Q: How does a small protein grip a surface that is oily in one part and charged in another? The target is a NifU C-terminal domain-containing protein from Bacteroidota, and the design is a 64-residue minibinder.

Target sequence: MQLSEKVENIIATKIRPLLNSHGGDIVLMEVSGKDIKVRLMGACSSCPSAQKTMEDIIESTFRQELGSDLGQISLWNSVSNELIAIARNILKN

Starting binder: SFSWKNLSRMQKREMIRVYLEEVREVERKVKSPRERERRKRMLRRRMKKHAGDEFDEVVAEVQQ

Co-folded model of the target and the binder:
């Protein structure tokens, strides 16, 4: 079974139901080797602590289900751009 | 203000990826070995100031 198929199954059975109960959703954006990129949708984006909690739950769920089959998990798009800007500013000063 | 402790693990790795990209740029563009090492130490110090004790752990995660 391909990693992408395993990830989609974990999303559908374990992650999406939890996110949906909080008004959110998740999409698999890319698989590269063992690494995956996901995008969080509709979650409470104005509430950083709730978002952090959701992201940590997603990380632990994938780690638990996939073990050594999983490399890195990263977020796709707009949150990443803000973090990149913060990191670049830190590195200049 | 920015706080490292408020980041998810995925977000912490993203910031460390930016740091490692900057280190690779220094290695590629800076010809003097002495200046290369000085700049790499500066980059490390700046990021570790915010990442603290987790810095080495998260770097290891990204480099696996």

A: It has to match both chemistries. The target offers a hydrophobic helical face from Leu83 to Leu91, an acidic patch of Glu55, Asp56 and Glu59, and a strand from Gln72 to Trp76. None of these binders has been made or tested; structures and outcomes alike are predictions.

Q: Arg46, in the binder's second helix, lies against target Ile90 through Asn93 and hydrogen-bonds to the backbone of Leu91 and Lys92. Does R46K push affinity up or down?

A: Neither direction, the predictions suggest. Lysine keeps only the Leu91 packing, so arginine's extra contacts seem dispensable. The starting design remains the incumbent, the best so far.

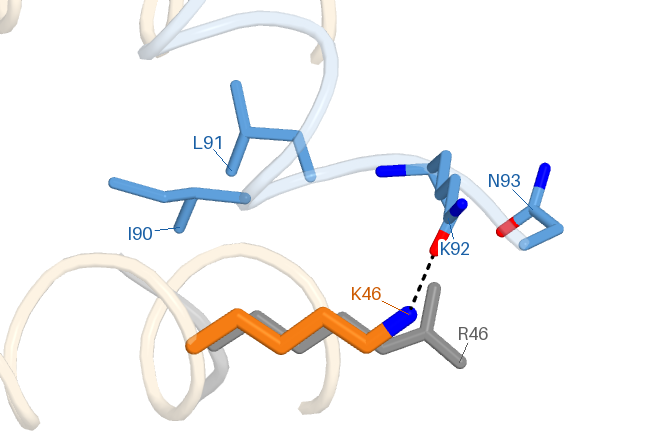
R46K beside target Ile90 through Asn93, with the old side chain gray, the new one orange and target residues blue. Throughout, dashed lines are the polar contacts of just the one model drawn; the text goes by what most predictions agree on, which may be fewer bonds.

Q: Val62, in the binder's third helix, makes a backbone hydrogen bond to target Gln72. Would you expect V62L to loosen the hold?

A: No, the predicted hold is about the same. Leucine finds no lasting partner, and the binder shifts, losing bonds to target Glu55 and Asp56 while gaining contact with Val79.

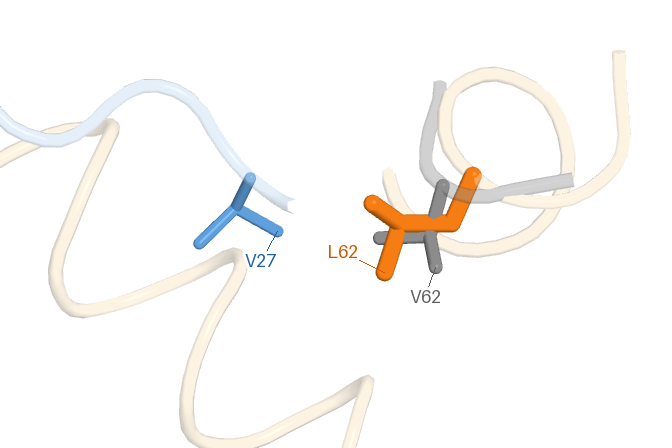
V62L with target Val27, the old binder overlaid on the new pose.

Q: In the binder's first helix, Glu14 hydrogen-bonds to target Ser80 and Glu22 rests on target Leu91. Tell me plainly whether E14K+E22D helps or harms binding.

A: Neither, really, as modelled. Lysine bonds to the target's Leu75 backbone and lies against Ser80 and Ile84, while the shorter aspartate only grazes Leu91. Gains and losses may cancel.

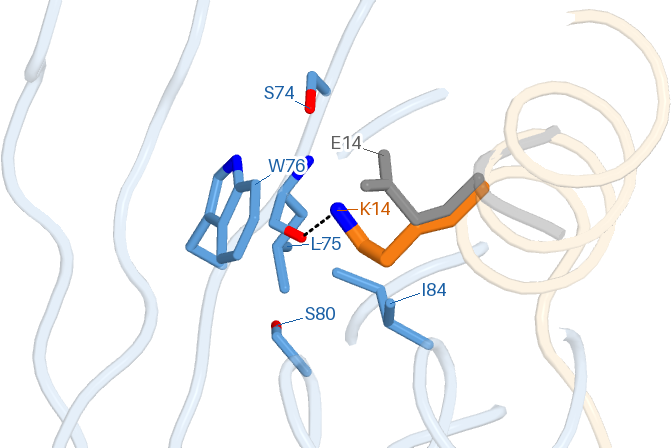
E14K among target Leu75, Ser80 and Ile84.

Q: Binder Val18, a turn along from Glu14 and its bond to target Ser80, nestles against target Ile84 and Ala87. Say whether E14S+V18W hurts or helps.

A: It hurts predicted binding. No reliable pose emerges, so there are no contacts to read. Tryptophan may be too bulky for valine's place, but the two changes aren't separated.

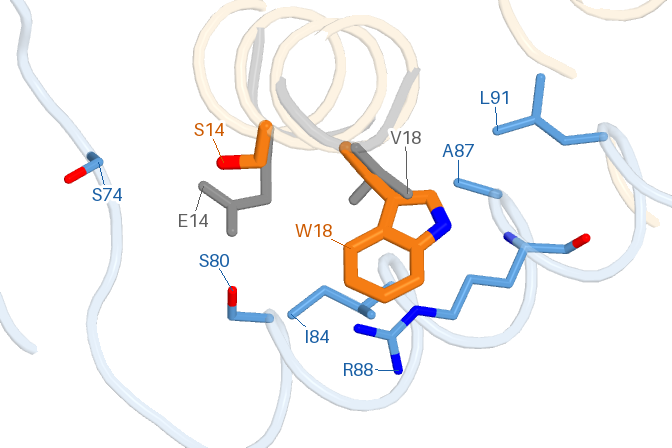
E14S+V18W overlaid on the earlier pose, near target Ser80, Ile84 and Ala87.

Q: The binder's loop residue Leu7 just brushes target Lys52 and Leu83. Assuming L7Y were built, would it beat the incumbent?

A: Probably not; they're predicted to be even. Tyrosine settles on Leu83, but contacts with target Ser80 and Ala87 are lost elsewhere, perhaps offsetting that.

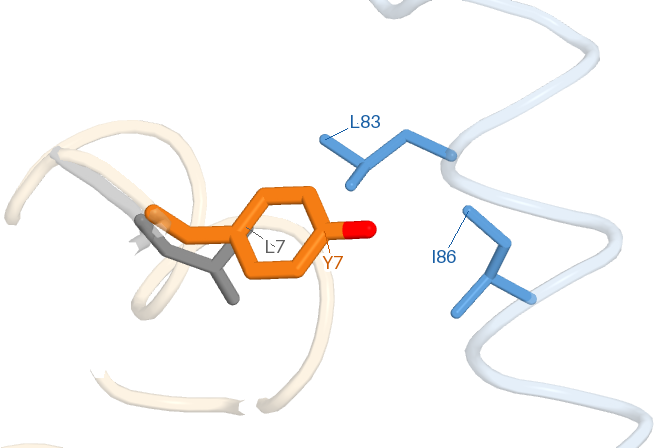
L7Y beside target Leu83 and Ile86, the old binder overlaid on the new pose.

Q: Binder Arg9, in the first helix, leans on target Glu59 and bonds through its backbone to Asp56, as binder Val62 does to target Gln72. In your opinion, does R9N+V62N move affinity up or down?

A: Neither way, by the computation. The binder shifts, with Asn9 only skimming target Ser49, Asn62 unpartnered, and contacts to target Glu55 lost. The contacts don't explain why this costs nothing.

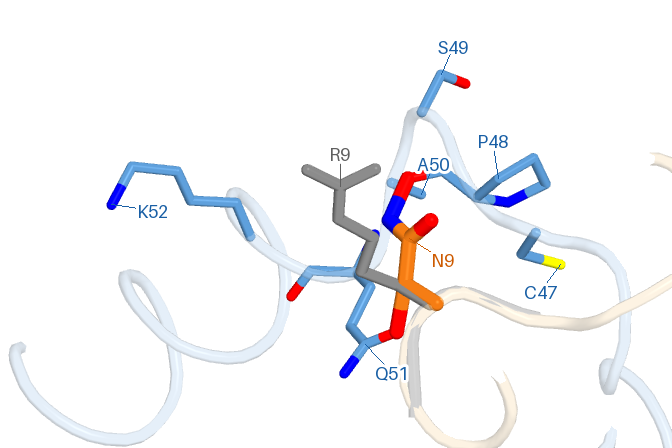
R9N near target Ser49 and Lys52, the old binder overlaid on the new pose.

Q: Binder Glu25 and Arg44, in the first and second helices, have no regular contact with the target. Would E25D+R44E loosen the hold?

A: No, the expected hold is unchanged. Neither replacement engages the target, which probably explains it, although contacts with target Ser80 and Ala87 lapse elsewhere.

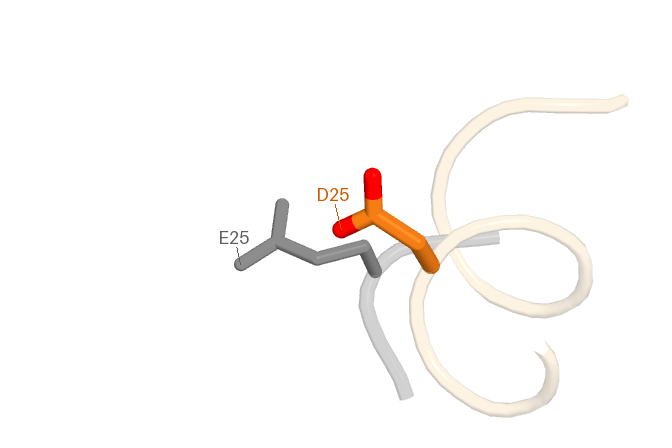
E25D, with no target residue near enough to draw.

Q: E14L removes the hydrogen bond between binder Glu14 and target Ser80. Plainly, does it help or harm?

A: It helps predicted binding, and this variant becomes the incumbent. Leucine fits against target Ser80, Leu83 and Ile84, though the binder's bonds to Gln72 go. Covering this largely oily patch is probably easier for a side chain with no charge to strip of water.

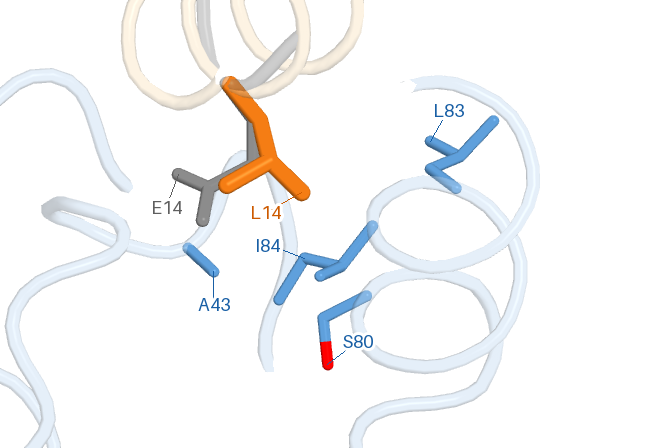
E14L against target Ser80, Leu83 and Ile84, the old binder overlaid on the new pose.

Q: In this incumbent's first helix, Met10 hardly reaches target Met41, while Met15 sits on target Ile86 and Ala87. Say whether M10K+M15F hurts or helps.

A: It hurts, as predicted here. The pose moves and lysine finds no partner. Phenylalanine spreads over target Leu83, Ile86, Ala87 and Ile90, but binder Met47 loses Ala87. Touching more residues need not mean fitting better, though either change could be responsible.

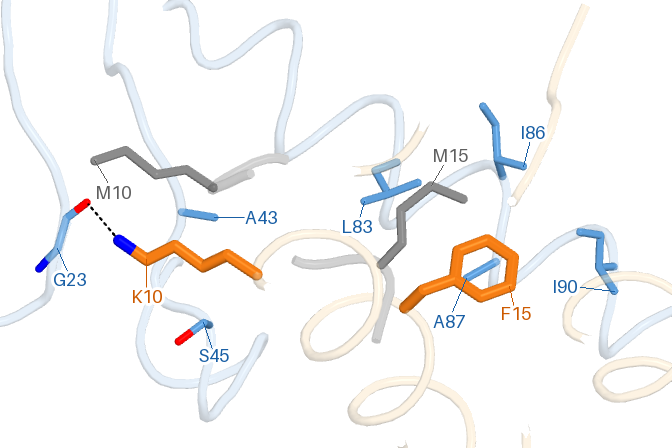
M10K+M15F, with target residues including Leu83, Ile86, Ala87 and Ile90.

Q: The binder's loop residue Phe2 covers target Ile86 and Ile90, sharing Ile86 with binder Met15. If F2L+M15A were built, would it outbind the incumbent?

A: Probably not; it's predicted to fall far short, with no dependable pose. Shrinking both side chains plausibly leaves too little hydrophobic surface against the target helix.

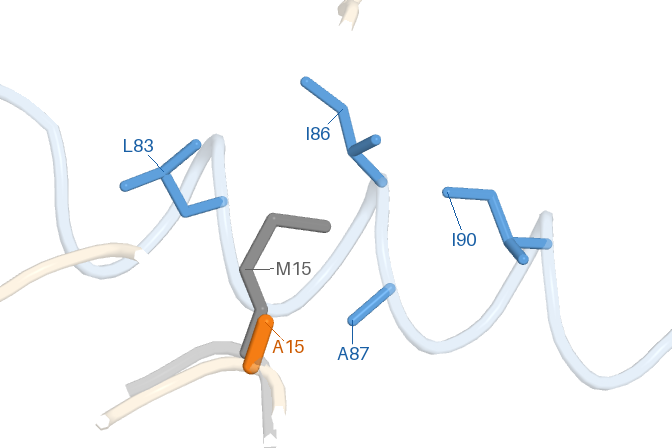
M15A overlaid on the earlier pose, facing target Ile86, Ala87 and Ile90.

Q: Binder Met15 and Val18 both meet target Ala87, and touch Ile86 and Ile84 respectively. I'd welcome your view on whether M15I+V18L sends affinity up or down.

A: Far down, in the predictions, and the binder's placement is uncertain. Both replacements are still hydrophobic, so I suspect shape matters at one or both positions.

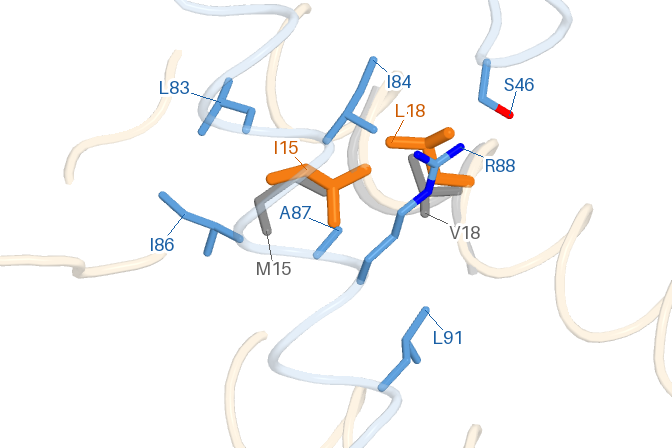
M15I+V18L overlaid on the earlier pose, near target Ile84, Ile86 and Ala87.

Q: Would you expect M15L alone, at that contact with target Ile86 and Ala87, to loosen the hold?

A: Yes, the modelled hold loosens greatly, and no trustworthy pose remains. This isolates binder position 15. Methionine's flexible, unbranched chain probably fits where a forked one of similar size cannot.

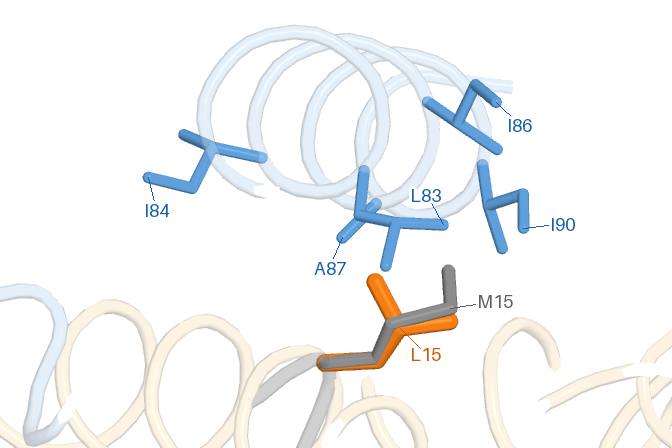
M15L overlaid on the earlier pose, beside target Leu83, Ile86 and Ala87.

Q: Binder Leu7 now rests on target Leu83, with binder Met15 still on Ile86 and Ala87. Tell me plainly whether L7W+M15F helps or harms.

A: It harms predicted binding, leaving the pose unresolved. Two aromatic side chains may crowd the target helix. Both variants carrying Phe15 fare worse, though neither tests it alone.

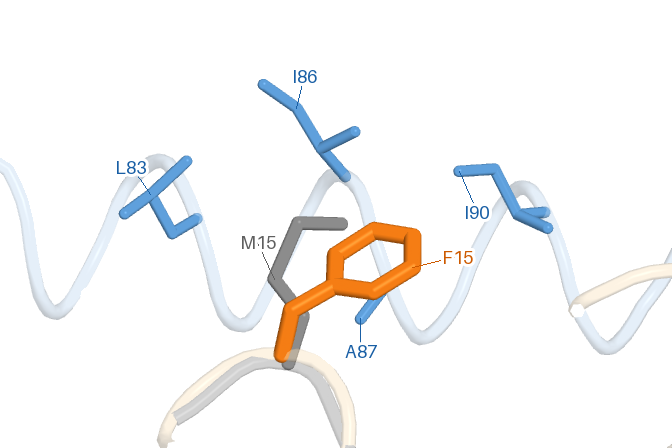
M15F overlaid on the earlier pose, by target Leu83, Ile86 and Ala87.

Q: In the binder's first helix, Gln11 touches target Leu83, and Leu14 covers target Ser80, Leu83 and Ile84. Does Q11F+L14D hurt or help?

A: It's expected to hurt. In a shifted pose, phenylalanine keeps Leu83, while aspartate meets target Val79 and Leu83 but not Ile84. Contacts with target Ala87 and Ile90 also drop away. A charge on the oily patch is a likely cost, but phenylalanine may contribute.

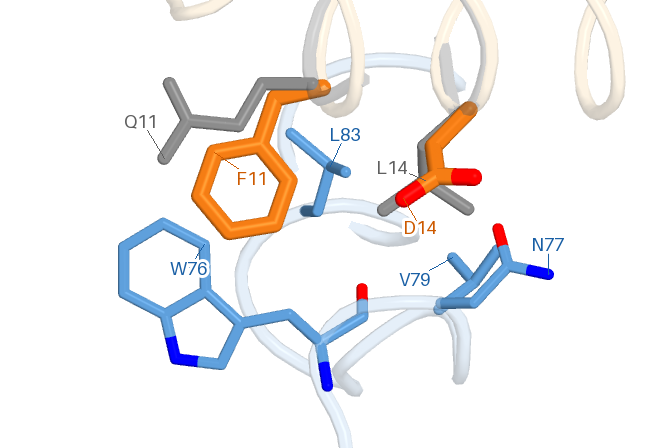
Q11F+L14D near target Val79 and Leu83, the old binder overlaid on the new pose.

Q: Binder Gln11 has that Leu83 contact, whereas Glu21, further along its helix, has no consistent partner. Assuming Q11F+E21H were built, would it beat the incumbent?

A: Probably not; its computed binding is far worse, without a credible pose. Suspicion falls on Phe11, since that position faces the target, but His21 isn't ruled out.

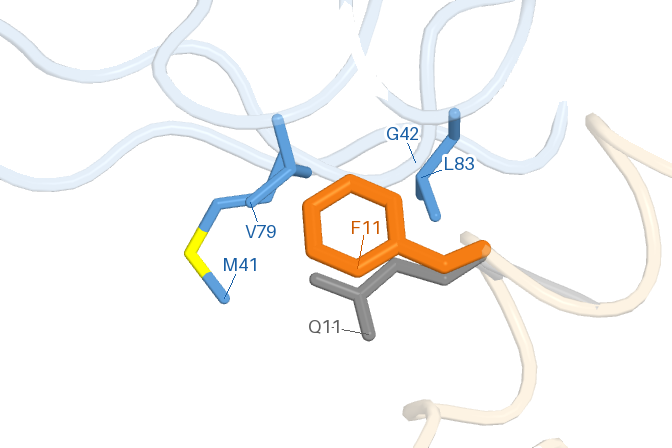
Q11F overlaid on the earlier pose, near target Val79 and Leu83.

Q: Binder Arg46 spans target Ile90 through Asn93, now bonding to the backbone of Leu91, Lys92 and Asn93. Glu61, in the binder's third helix, is unengaged. Does R46K+E61I push affinity up or down?

A: Up, the predictions say, making this the incumbent. Lysine retains Ile90, Leu91, Asn93 and the Leu91 bond, while isoleucine grazes target Gln72. Binder Arg9 gains a salt bridge to target Asp56, and binder Gln64 a backbone bond to Gln72. R46K alone is neutral in the starting design, so the benefit may come from Ile61 or the combination.

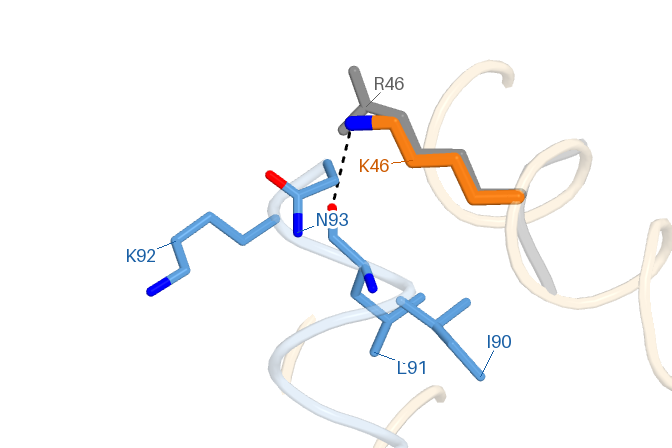
R46K beside target Ile90 through Asn93, the old binder overlaid on the new pose.

Q: Binder Met10 now lies across target Glu55, Glu59, Ile73 and Leu75. Would you expect M10V to loosen the hold?

A: Yes, the predicted loss is large. Valine keeps only Leu75, and binder Lys46 loses target Ile90. Valine seems too short to bridge the target's acidic helix and its strand.

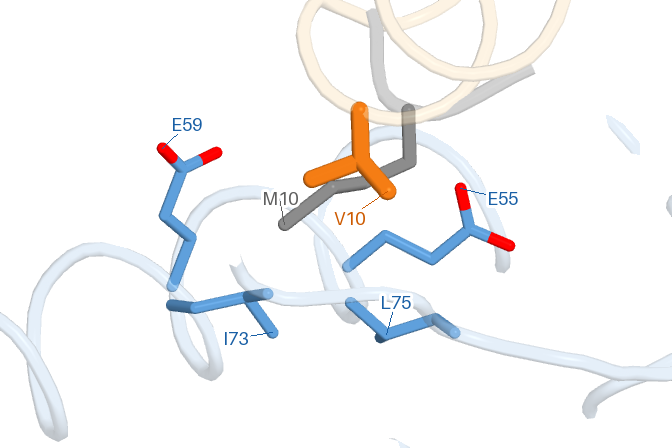
M10V among target Glu55, Glu59, Ile73 and Leu75.

Q: The binder's loop residue Asn6 lightly touches target Lys52, as its Val62 does target Gln72. Tell me plainly whether N6G+V62L helps or harms.

A: It helps, as modelled, and becomes the incumbent. Both contacts stay faint, but binder Met15 gains target Leu83 and binder Val18 gains target Arg88, while Gln64 loses its bond. Glycine may let the loop relax and the first helix seat better, though V62L, neutral in the starting design, could matter here.

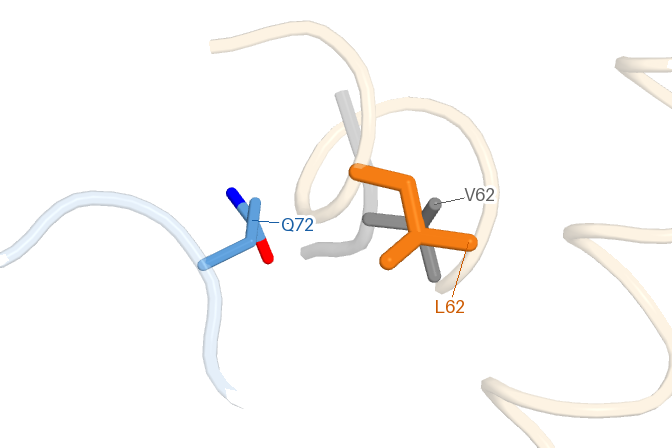
V62L near target Gln72.

Q: In the binder's first helix, Arg9 forms salt bridges with target Asp56 and Glu59, and Arg17 bonds to the target's Ile73 backbone and lies against Ser74. Say whether R9F+R17N hurts or helps.

A: It hurts predicted binding badly. Neither replacement holds on to the target, and binder Met10 loses target Glu55. Lost charge pairing and reach are likely causes. An earlier variant gives up Arg9 without penalty, so I can't blame that position alone.

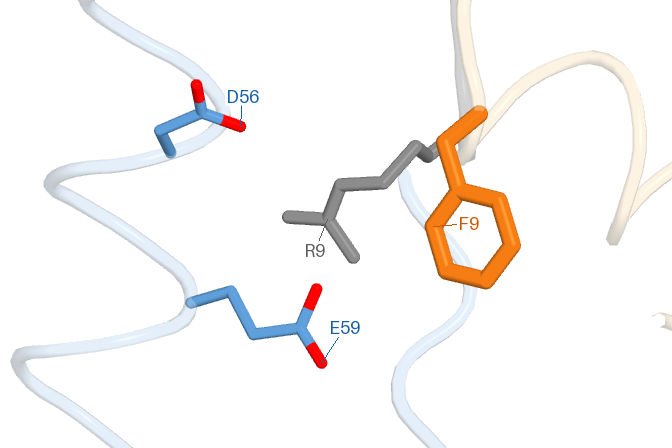
R9F opposite target Asp56 and Glu59.

Q: Which design comes out best overall?

A: The one carrying N6G+E14L+R46K+E61I+V62L, which is predicted to bind far better than the start and has a confidently modelled interface.

Its sequence: SFSWKGLSRMQKRLMIRVYLEEVREVERKVKSPRERERRKRMLRRKMKKHAGDEFDEVVAILQQ

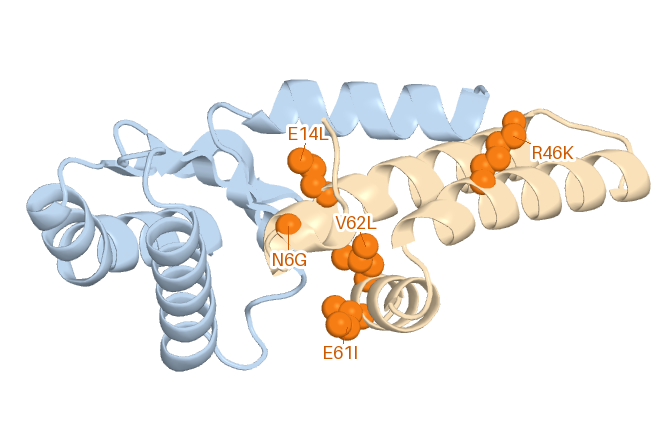
The final complex, with the target pale blue, the binder pale orange and the changed side chains as orange spheres.

Q: So what does this target want from a binder?

A: The predictions favor closely fitted hydrophobic side chains along the target helix from Ser80 to Leu91. On the binder, the clearest cases are leucine rather than glutamate at 14 and methionine rather than leucine at 15. Binder Phe2, Leu7, Gln11 and Val18 flank them, while Tyr19, Leu43, Lys46, Met47 and His50 cover the end around target Ile90 and Leu91.

Toward the acidic patch and strand, they favor reach and positive charge: a long Met10, Arg9 and Arg13 to pair with the target's carboxylates, and Arg17 to meet its backbone. Binder position 46 accepts arginine or lysine, and 62 is tolerant.

They argue against shortening the binder's Met10 or replacing its Met15. Less certainly, because those changes come in pairs, they also disfavor large aromatics at 11 or 18, aspartate at 14, and removing Arg9 and Arg17 together.